Designing a minibinder against methylated-DNA--protein-cysteine methyltransferase

The target was methylated-DNA--protein-cysteine methyltransferase from the Terrabacteria group.

Target sequence: MTSFGLLESPVGVIGIESDGTAITRVTWTTSIPASGADTVLSAALEQLGAYFSGDLTTFDVPIDLGRQTPVTRAVLETLYETVGHGESITYGELAARSGTEVPARAIGSIMGANPIPLIVPCHRVVAGDGLGGYSGGAPGEGLATKRWLLEHEGVLPRSLF

Starting binder sequence: QIEAIFEKYKDDKAKLIDAMYDYMDELAKERGEPSFEEGRDYPSEEAYQIMSEAMQELLEYLSNPNMSLEEAMARVEAVLAKLQ

Computed backbone of the complex, before any changes:
Amino acid sequence: MTSFGLLESPVGVIGIESDGTAITRVTWTTSIPASGADTVLSAALEQLGAYFSGDLTTFDVPIDLGRQTPVTRAVLETLYETVGHGESITYGELAARSGTEVPARAIGSIMGANPIPLIVPCHRVVAGDGLGGYSGGAPGEGLATKRWLLEHEGVLPRSLF
Amino acid sequence: QIEAIFEKYKDDKAKLIDAMYDYMDELAKERGEPSFEEGRDYPSEEAYQIMSEAMQELLEYLSNPNMSLEEAMARVEAVLAKLQ
């Protein structure tokens, strides 16, 4: 049974999808209504709310990345398991850490394939000389969302203006 | 055109992927669009998605010991054929 929940956040309305046993998708949406309920979804909504309030730094819900190529899965799992709240990693460092022979230039498109942003923290993957890209956020708001998240986590200094 | 790239780098999957990113940038330029890698606000979102899909097929080749070079090339060609 698929359930879908909504959370208002400082970076827009967040949709969260559960299959009853794991979180399967996180998305920015204004058009998908909430439907169904399950305990995994309820936990994820609570934890994301606490994350945005500054009260949670580590998510503890089961996730399912779905169908991924082995390289994409390895990169996403390495990111999820090894880059914590308040940390960041470069595209090249993530490629190397993944234990695959993936070139660093491919990491950007792999981050765009992440079905569960925020929980699998693709916003923490940055370029050596800047933020790089981000496909999360409301349309046109990707980099602003990434900056906000990194400032929220203390990776970047928070702008006062 | 991708046949020459696949033949040149048939023994080095990482270099093949790297050369195909260069090819995608060239293809974008031929279409009068921003570089594929610089196209955060890409004018043709469909074209960007097709190029991205092609590169995902190539990443599958990197990780799949049972996929031949010829199969990888055919998959990339099939995806790129969707460009106008």
């Amino acid at each position: 049974m698929t359930s879908f929940g909504l959370l208002e956040s400082p970076v827009g309305v967040i949709g969260i999808e559960s299959d009853g046993t794991a979180i399967t998708r996180v998305t920015w949406t204004t058009s998908i209504p909430a439907s169904g309920a399950d305990t995994v979804l309820s936990a994820a909504l609570e934890q994301l709310g606490a994350y945005f309030s500054g009260d949670l730094t580590t998510f503890d819900v089961p996730i399912d990345l779905g169908r991924q190529t082995p390289v994409t899965r390895a990169v996403l799992e390495t990111l999820y398991e090894t880059v914590g709240h308040g940390e960041s990693i470069t595209y090249g460092e993530l490629a190397a850490r993944s234990g695959t022979e993936v070139p660093a230039r491919a990491i950007g498109s792999i981050m765009g394939a992440n079905p569960i942003p925020l929980i699998v923290p693709c916003h923490r993957v940055v370029a050596g000389d800047g933020l790089g890209g981000y496909s999360g956020g409301a349309p046109g708001e990707g980099l602003a969302t990434k900056r906000w998240l990194l400032e929220h986590e203390g990776v970047l200094p928070r702008s006062l203006f | 055109q991708i046949e020459a790239i696949f033949e040149k780098y048939k023994d080095d999957k990482a270099k093949l992927i790297d050369a195909m990113y260069d090819y995608m940038d060239e293809l974008a330029k031929e279409r009068g669009e921003p570089s594929f890698e610089e196209g955060r606000d890409y004018p043709s979102e469909e074209a960007y998605q097709i190029m991205s899909e092609a590169m995902q097929e190539l990443l599958e080749y990197l990780s799949n010991p049972n996929m031949s070079l010829e199969e990888a090339m055919a998959r990339v060609e099939a995806v790129l054929a969707k460009l106008q």

All structures and outcomes here were computed, and none was confirmed by experiment.

Design 1. Y21F, E37W and S63M altered all three interface helices of the binder. Tyr21 had hydrogen-bonded to target Ser109, Glu37 had formed a salt bridge with target Arg105, and Ser63 had rested on target Pro70. The model estimated that the substitutions diminished binding. No reliable pose emerged, so the cause remained unclear.

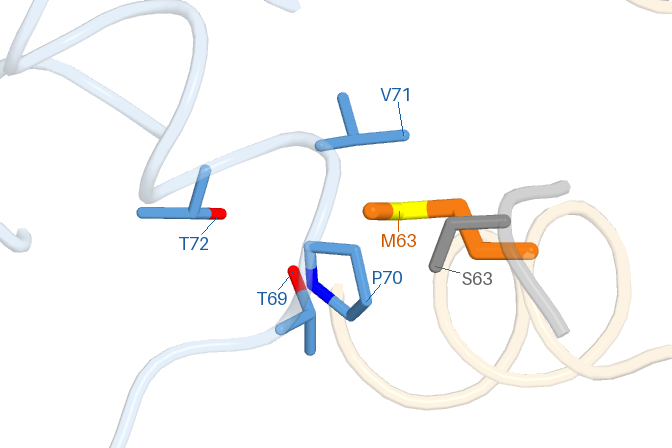
S63M laid onto the earlier pose near target Pro70 and Val71, with the old side chain gray, the new one orange and target residues blue. Throughout, dashed lines are the polar contacts of just the one model drawn; the description keeps to bonds found in a majority of the models.

Design 2. D18E lengthened a helix 2 residue that had held target Arg105 through a salt bridge and a backbone hydrogen bond. The variant showed predicted affinity parity with the current lead, still the starting binder, and was not kept. The pose shifted and binder Tyr21 now supplied a backbone bond, but Glu18 retained the salt bridge, suggesting that either acid could serve.

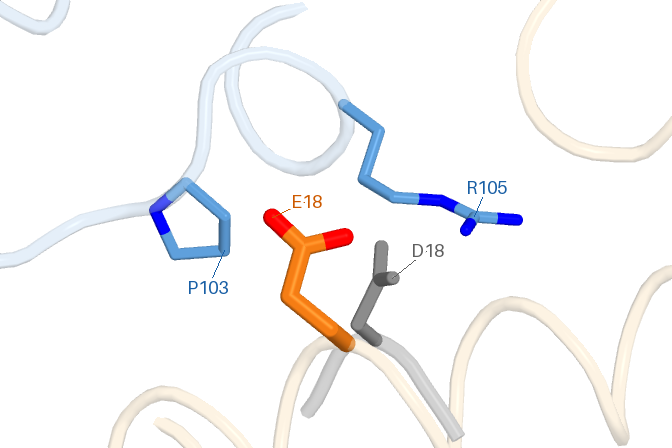
D18E beside target Pro103 and Arg105.

Design 3. D18E was combined with D25N, R40E and S63Q. Binder Asp18 and Asp25 had paired with target Arg105, while Arg40 and Ser63 had touched target Leu143 and Pro70, respectively. The set pushed predicted binding downward. The complex could not be modelled confidently, though neutralizing Asp25 and reversing the charge of Arg40 were plausible causes.

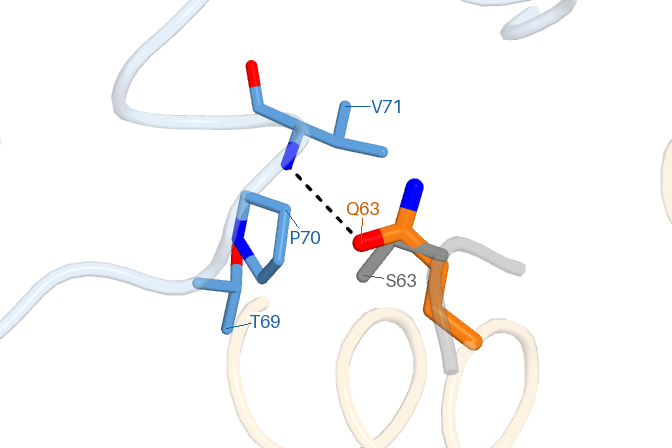
S63Q near target Thr69, Pro70 and Val71.

Design 4. Y21M replaced the tyrosine lying against target Arg105 and Ala106 and bonded to Ser109, while D41Q and N66S changed residues with no stable target contact. In predicted binding, the result was far superior to the current lead and replaced it. Met21 kept the packing without the hydrogen bond. Gln41, in helix 3, lay against target Leu143 and bonded backbone to backbone with Gly140, while Ser66 stayed clear. Binder Arg40 gained hydrogen bonds to target Tyr91 and the Gly108 backbone, and binder Ala14 reached target Pro103. Better seating of helix 3 probably helped, although no single substitution could be credited.

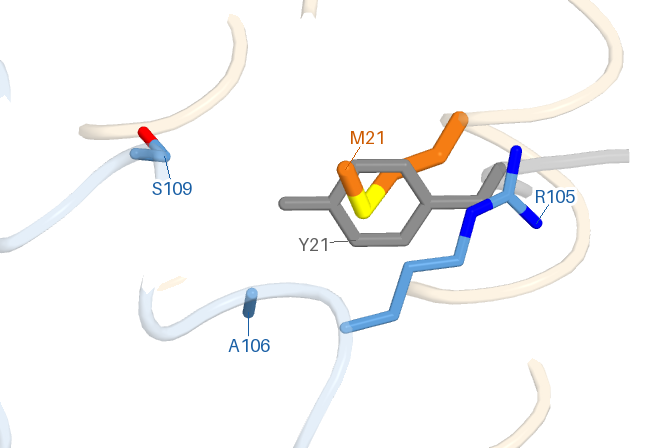
Y21M beside target Arg105, Ala106 and Ser109.

Design 5. D18N, E37K, Q41G and S63A were tried together. Binder Asp18 and Glu37 had engaged target Arg105, Gln41 had met target Gly140 and Leu143, and Ser63 had touched target Pro70 and the Val71 backbone. Predicted binding strength was far lower than for the current lead. Lys37 put a positive charge near target Arg105, Gly41 only grazed target Ser135, and binder Asp25 and Arg40 lost their links to target Arg105 and Tyr91, respectively. Repulsion and a loosened helix 3 likely both contributed.

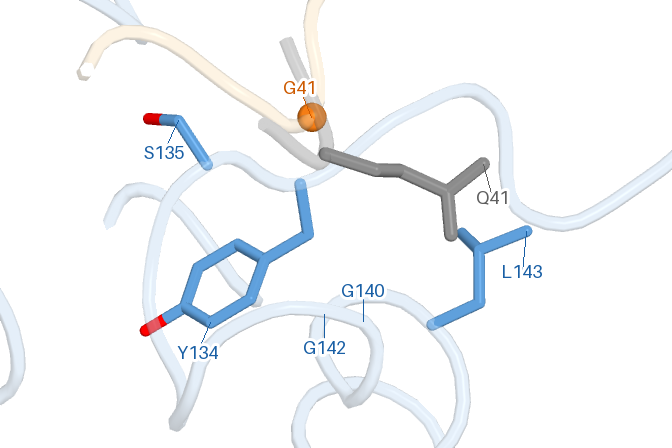
Q41G near target Ser135, Gly140 and Leu143.

Design 6. D18L and E37R replaced acids facing target Arg105. In helix 4, M55A and L62H changed a methionine resting on target Ser109 and a leucine against target Val71, Glu101 and Val102. The model estimated that these greatly diminished binding. It gave no dependable pose, but removing negative charge and hydrophobic packing together may have been too costly.

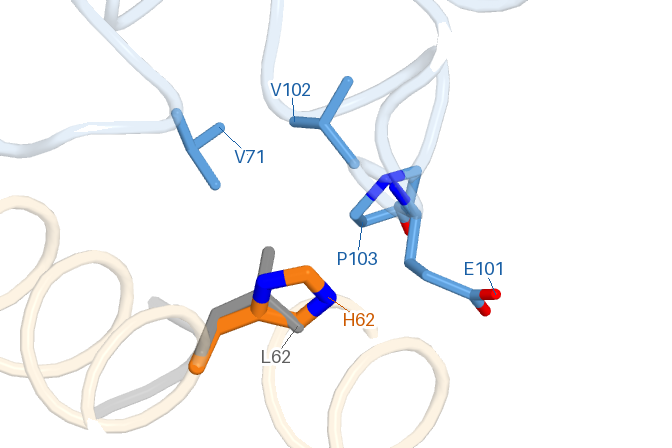
L62H laid onto the earlier pose near target Val71, Glu101 and Val102.

Design 7. D12N, G39M, S44D and E45S changed one helix 3 position and three loop positions, none in steady contact with the target. The variant showed a predicted affinity gain and became the current lead. The new residues made no lasting contacts either, so the interface did not explain the gain. Replacing a helical glycine may have steadied helix 3, but that change was not isolated.

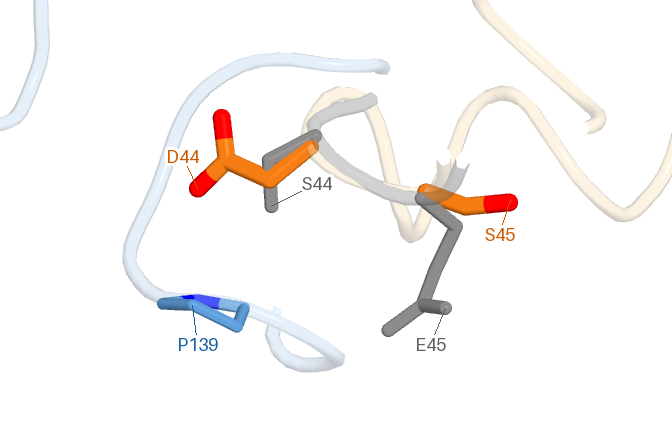
S44D and E45S with target Pro139.

Design 8. D22E lengthened an acid paired with target Arg105. It came with L59K, E60D and S63T in helix 4, where Leu59 had covered target Ile110, Glu60 had brushed target Thr69 and Pro70, and Ser63 had sat on that proline. The set pushed predicted binding sharply downward. The pose was uncertain, though a charged lysine would be expected to suit the isoleucine surface poorly.

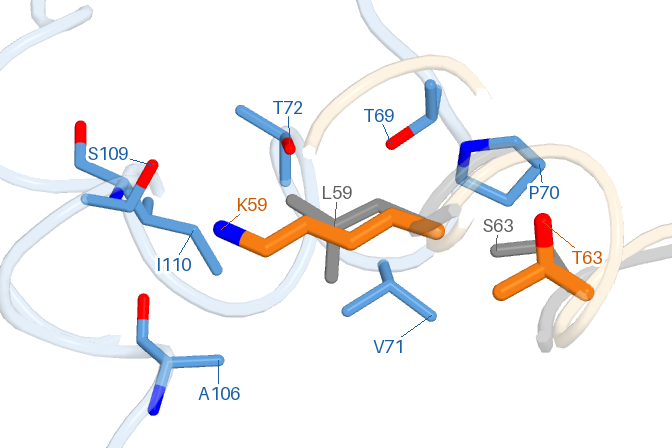
L59K and S63T laid onto the earlier pose near target Pro70 and Ile110.

Design 9. D18Q and D25S neutralized two binder partners of target Arg105. Q56M and E60V replaced residues that had only skimmed the target around Thr69. The binder was predicted to be far inferior to the current lead. No trustworthy pose was obtained, but weaker attraction to the arginine was a possible reason.

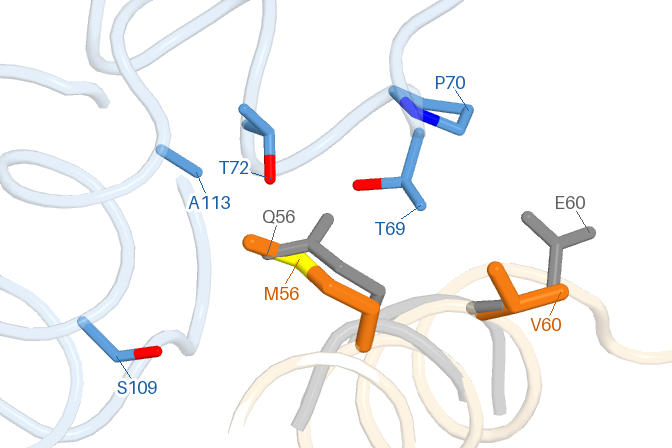
Q56M and E60V near target Thr69, Pro70 and Thr72.

Design 10. D22S, Y42F, L59M and S63D changed residues that had contacted target Arg105, Gly140, Ile110 and Pro70, respectively. Modelled binding strength came out lower than for the current lead. Phe42 and Met59 broadened their packing, and Asp63 hydrogen-bonded to target Thr69 and the Val71 backbone. However, Ser22 offered only a hydrogen bond in place of a salt bridge, and binder Leu62 left target Val102. These losses may have outweighed the additions, which included a salt bridge from binder Asp18.

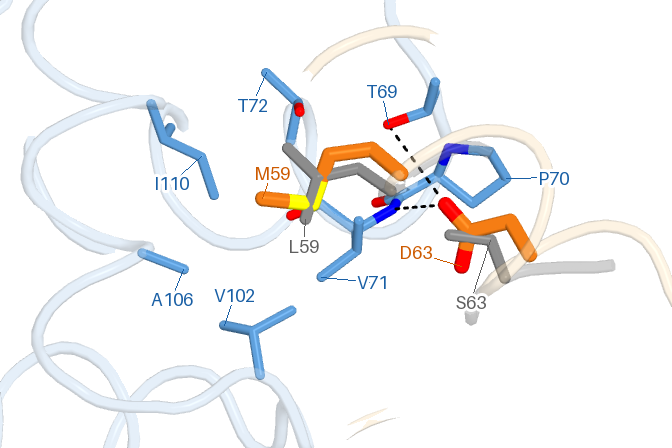
L59M and S63D near target Thr69, Val71, Val102 and Ile110.

Design 11. P43A replaced a loop proline resting on target Ser135, D44E changed its noncontacting neighbor, and E60L altered a residue at the edge of target Thr69 and Pro70. The model estimated that the substitutions weakened binding. Ala43 lost the contact, Glu44 made none, and Leu60 only grazed target Thr69. The proline's packing or rigidity may have mattered.

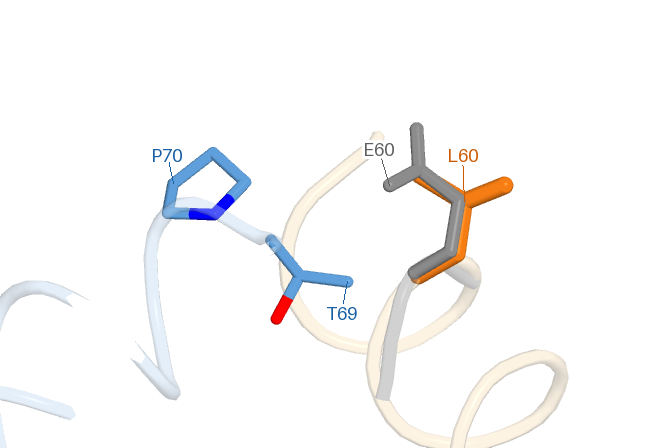
E60L near target Thr69 and Pro70.

Design 12. A14V, D18N and L59E changed residues that had met target Pro103, Arg105 and Ile110, respectively. The variant showed a large predicted affinity loss and could not be placed with confidence. As in design 8, a charge at binder position 59 was a reasonable suspect, though an unproven one.

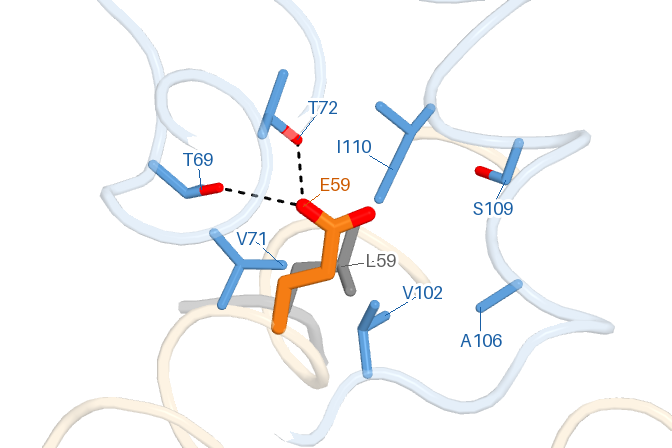
L59E near target Val71, Val102 and Ile110.

Design 13. P34M replaced a loop proline that had no steady target contact. It moved predicted binding essentially nowhere and was not kept. Met34 also stayed off the target, which probably explained the tolerance. Added hydrogen bonds from binder Gln41 to the backbone of target Gly142 and Leu143 brought no evident benefit.

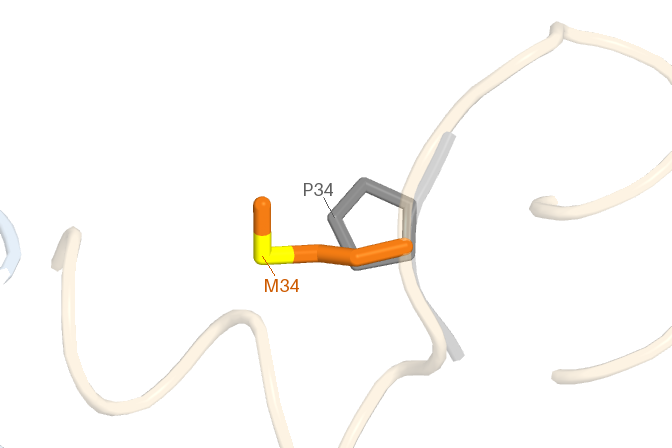
P34M, with no target residue close enough to be drawn.

Design 14. D25Q, R40P and E60D were combined. Binder Asp25 had paired with target Arg105, and Glu60 had lightly touched target Thr69 and Pro70. Binder Arg40 had hydrogen-bonded to target Tyr91, Ser135 and the backbones of Gly108 and Gly133. In predicted binding, this design was far inferior to the current lead. The pose shifted, Gln25 lost contact, Pro40 only skimmed target Tyr134 and Ser135, and binder Gln41 and Tyr42 left target Gly140. Proline cannot donate hydrogen bonds and probably unseated this segment.

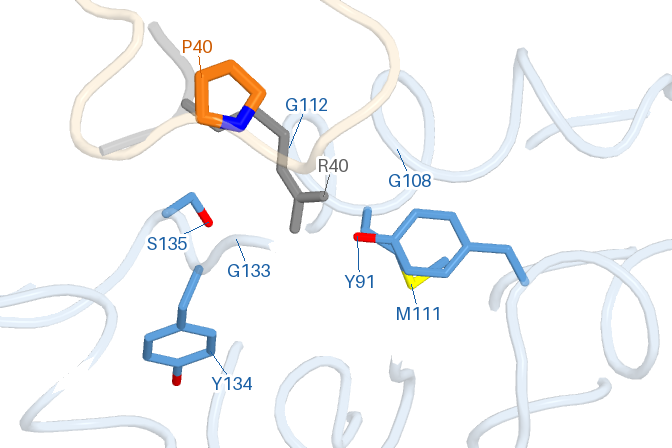
R40P near target Tyr91, Gly108, Gly133 and Ser135.

Design 15. R40F alone replaced the arginine bonded to target Tyr91, Gly108, Gly133 and Ser135. Predicted binding strength was far lower than for the current lead. Phe40 packed against target Gly108, Gly133 and Tyr134 but made no hydrogen bonds, and binder Gln41, Tyr42 and Pro43 lost their hold on target Gly140 and Ser135. The site apparently needed the arginine's hydrogen-bond donors as well as its bulk, consistent with designs 3 and 14.

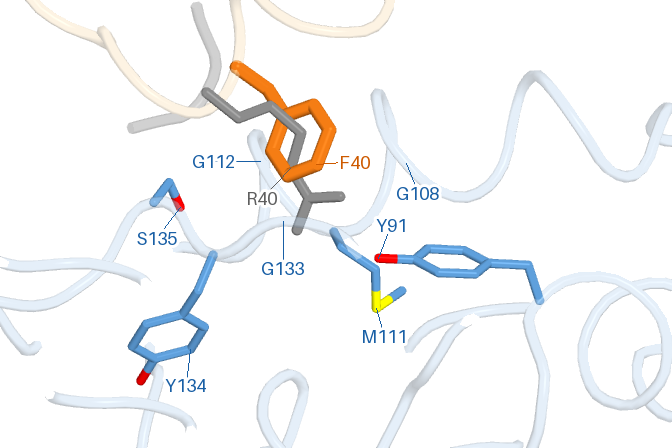
R40F near target Tyr91, Gly108, Gly133 and Tyr134.

Design 16. D18P, F36Y, P43W and L62I changed residues that had contacted target Arg105, Ser109, Ser135 and the patch around Val102, respectively. The model estimated that they greatly diminished binding, and it found no convincing pose. A proline within helix 2 or a bulky tryptophan in the loop could have disturbed the fit.

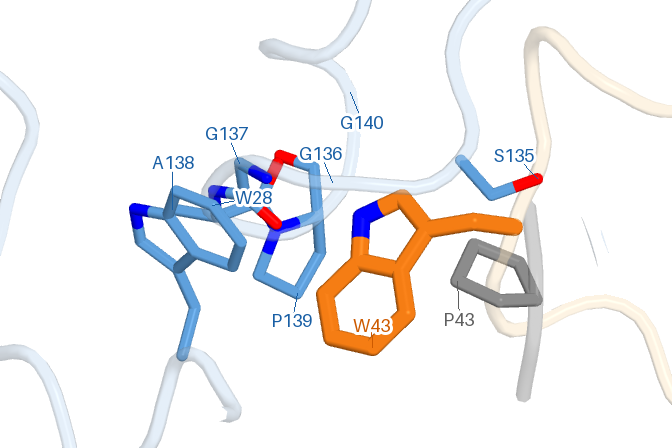
P43W near target Trp28 and the loop from Ser135 to Gly140.

Design 17. S35P changed a loop serine just before helix 3 that had no stable target contact. The variant showed a predicted affinity gain and became the current lead. Pro35 stayed off the target, but binder Glu37 now packed against and hydrogen-bonded to target Tyr91, and binder Gln41 bonded to the backbone of target Gly142. The proline probably restrained the approach to helix 3 in a favorable geometry.

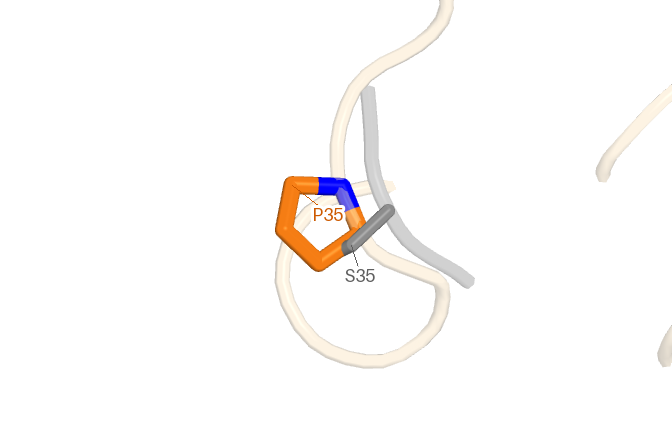
S35P, with no target residue near enough to be shown.

Design 18. A14M, Q41E, E60D and S63N were tried together. Binder Ala14 had touched target Pro103, Gln41 had gripped target Gly140, Gly142 and Leu143, and Glu60 and Ser63 had bordered target Pro70. The set pushed predicted binding sharply downward. Glu41 kept its hydrogen bonds and Met14 added contact with target Glu101. Binder Glu37, however, abandoned target Tyr91 and Gly133 for a salt bridge with Arg105. That rearrangement may have been costly, but the contacts did not clearly explain so large a drop.

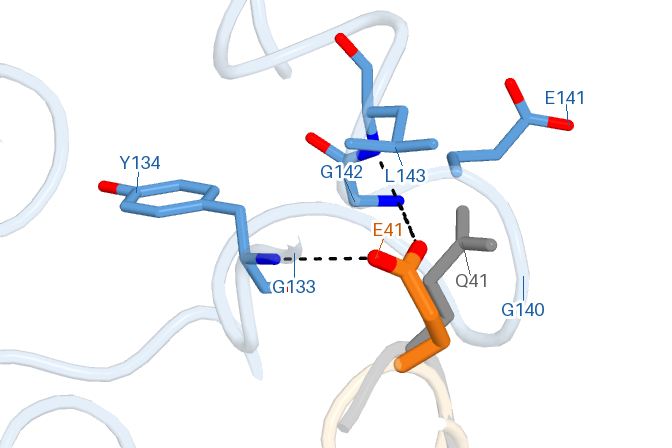
Q41E near target Tyr134, Gly140, Gly142 and Leu143.

The best binder was design 17, which carried D12N, Y21M, S35P, G39M, D41Q, S44D, E45S and N66S. Its interface was confidently modelled, and its predicted binding was far better than that of the starting binder.

Final binder sequence: QIEAIFEKYKDNKAKLIDAMMDYMDELAKERGEPPFEEMRQYPDSEAYQIMSEAMQELLEYLSNPSMSLEEAMARVEAVLAKLQ

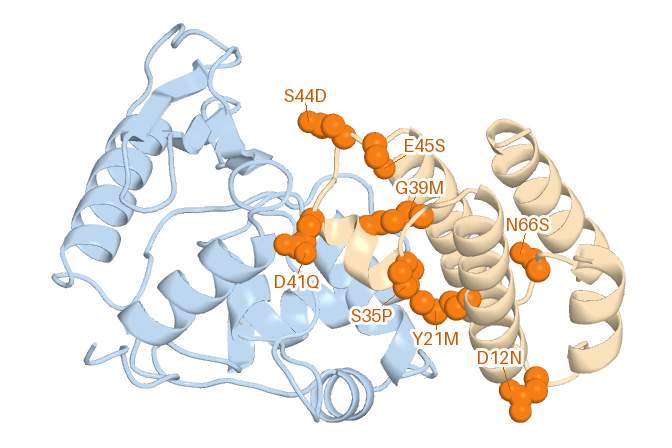
The final complex, with the target pale blue, the binder pale orange and side chains that differ from the start as orange spheres.

The predictions favored a firmly seated helix 3. The clearest requirement was binder Arg40, hydrogen-bonding to target Tyr91 and the backbones of Gly108 and Gly133. Around it, the best binder placed Glu37 on target Tyr91, Gln41 along the target backbone from Gly140 to Leu143, and Tyr42 and Pro43 against the adjoining target loop. Proline at binder position 35 helped without touching the target.

Elsewhere, the predictions favored acids at binder positions 18, 22 and 25 around target Arg105. They also favored nonpolar packing by binder Ala14 and Ile17 on target Pro103, Met21 and Met55 on target Ala106, Phe36 on target Ser109, Leu59 on target Ile110, and Leu62 on target Val71 and Val102.

Replacing binder Arg40 was the clearest change to avoid. Neutralizing the helix 2 acids, placing a positive charge at binder position 37 or any charge at 59, and replacing Pro43 or Ser63 also accompanied predicted losses, although only in combination with other substitutions.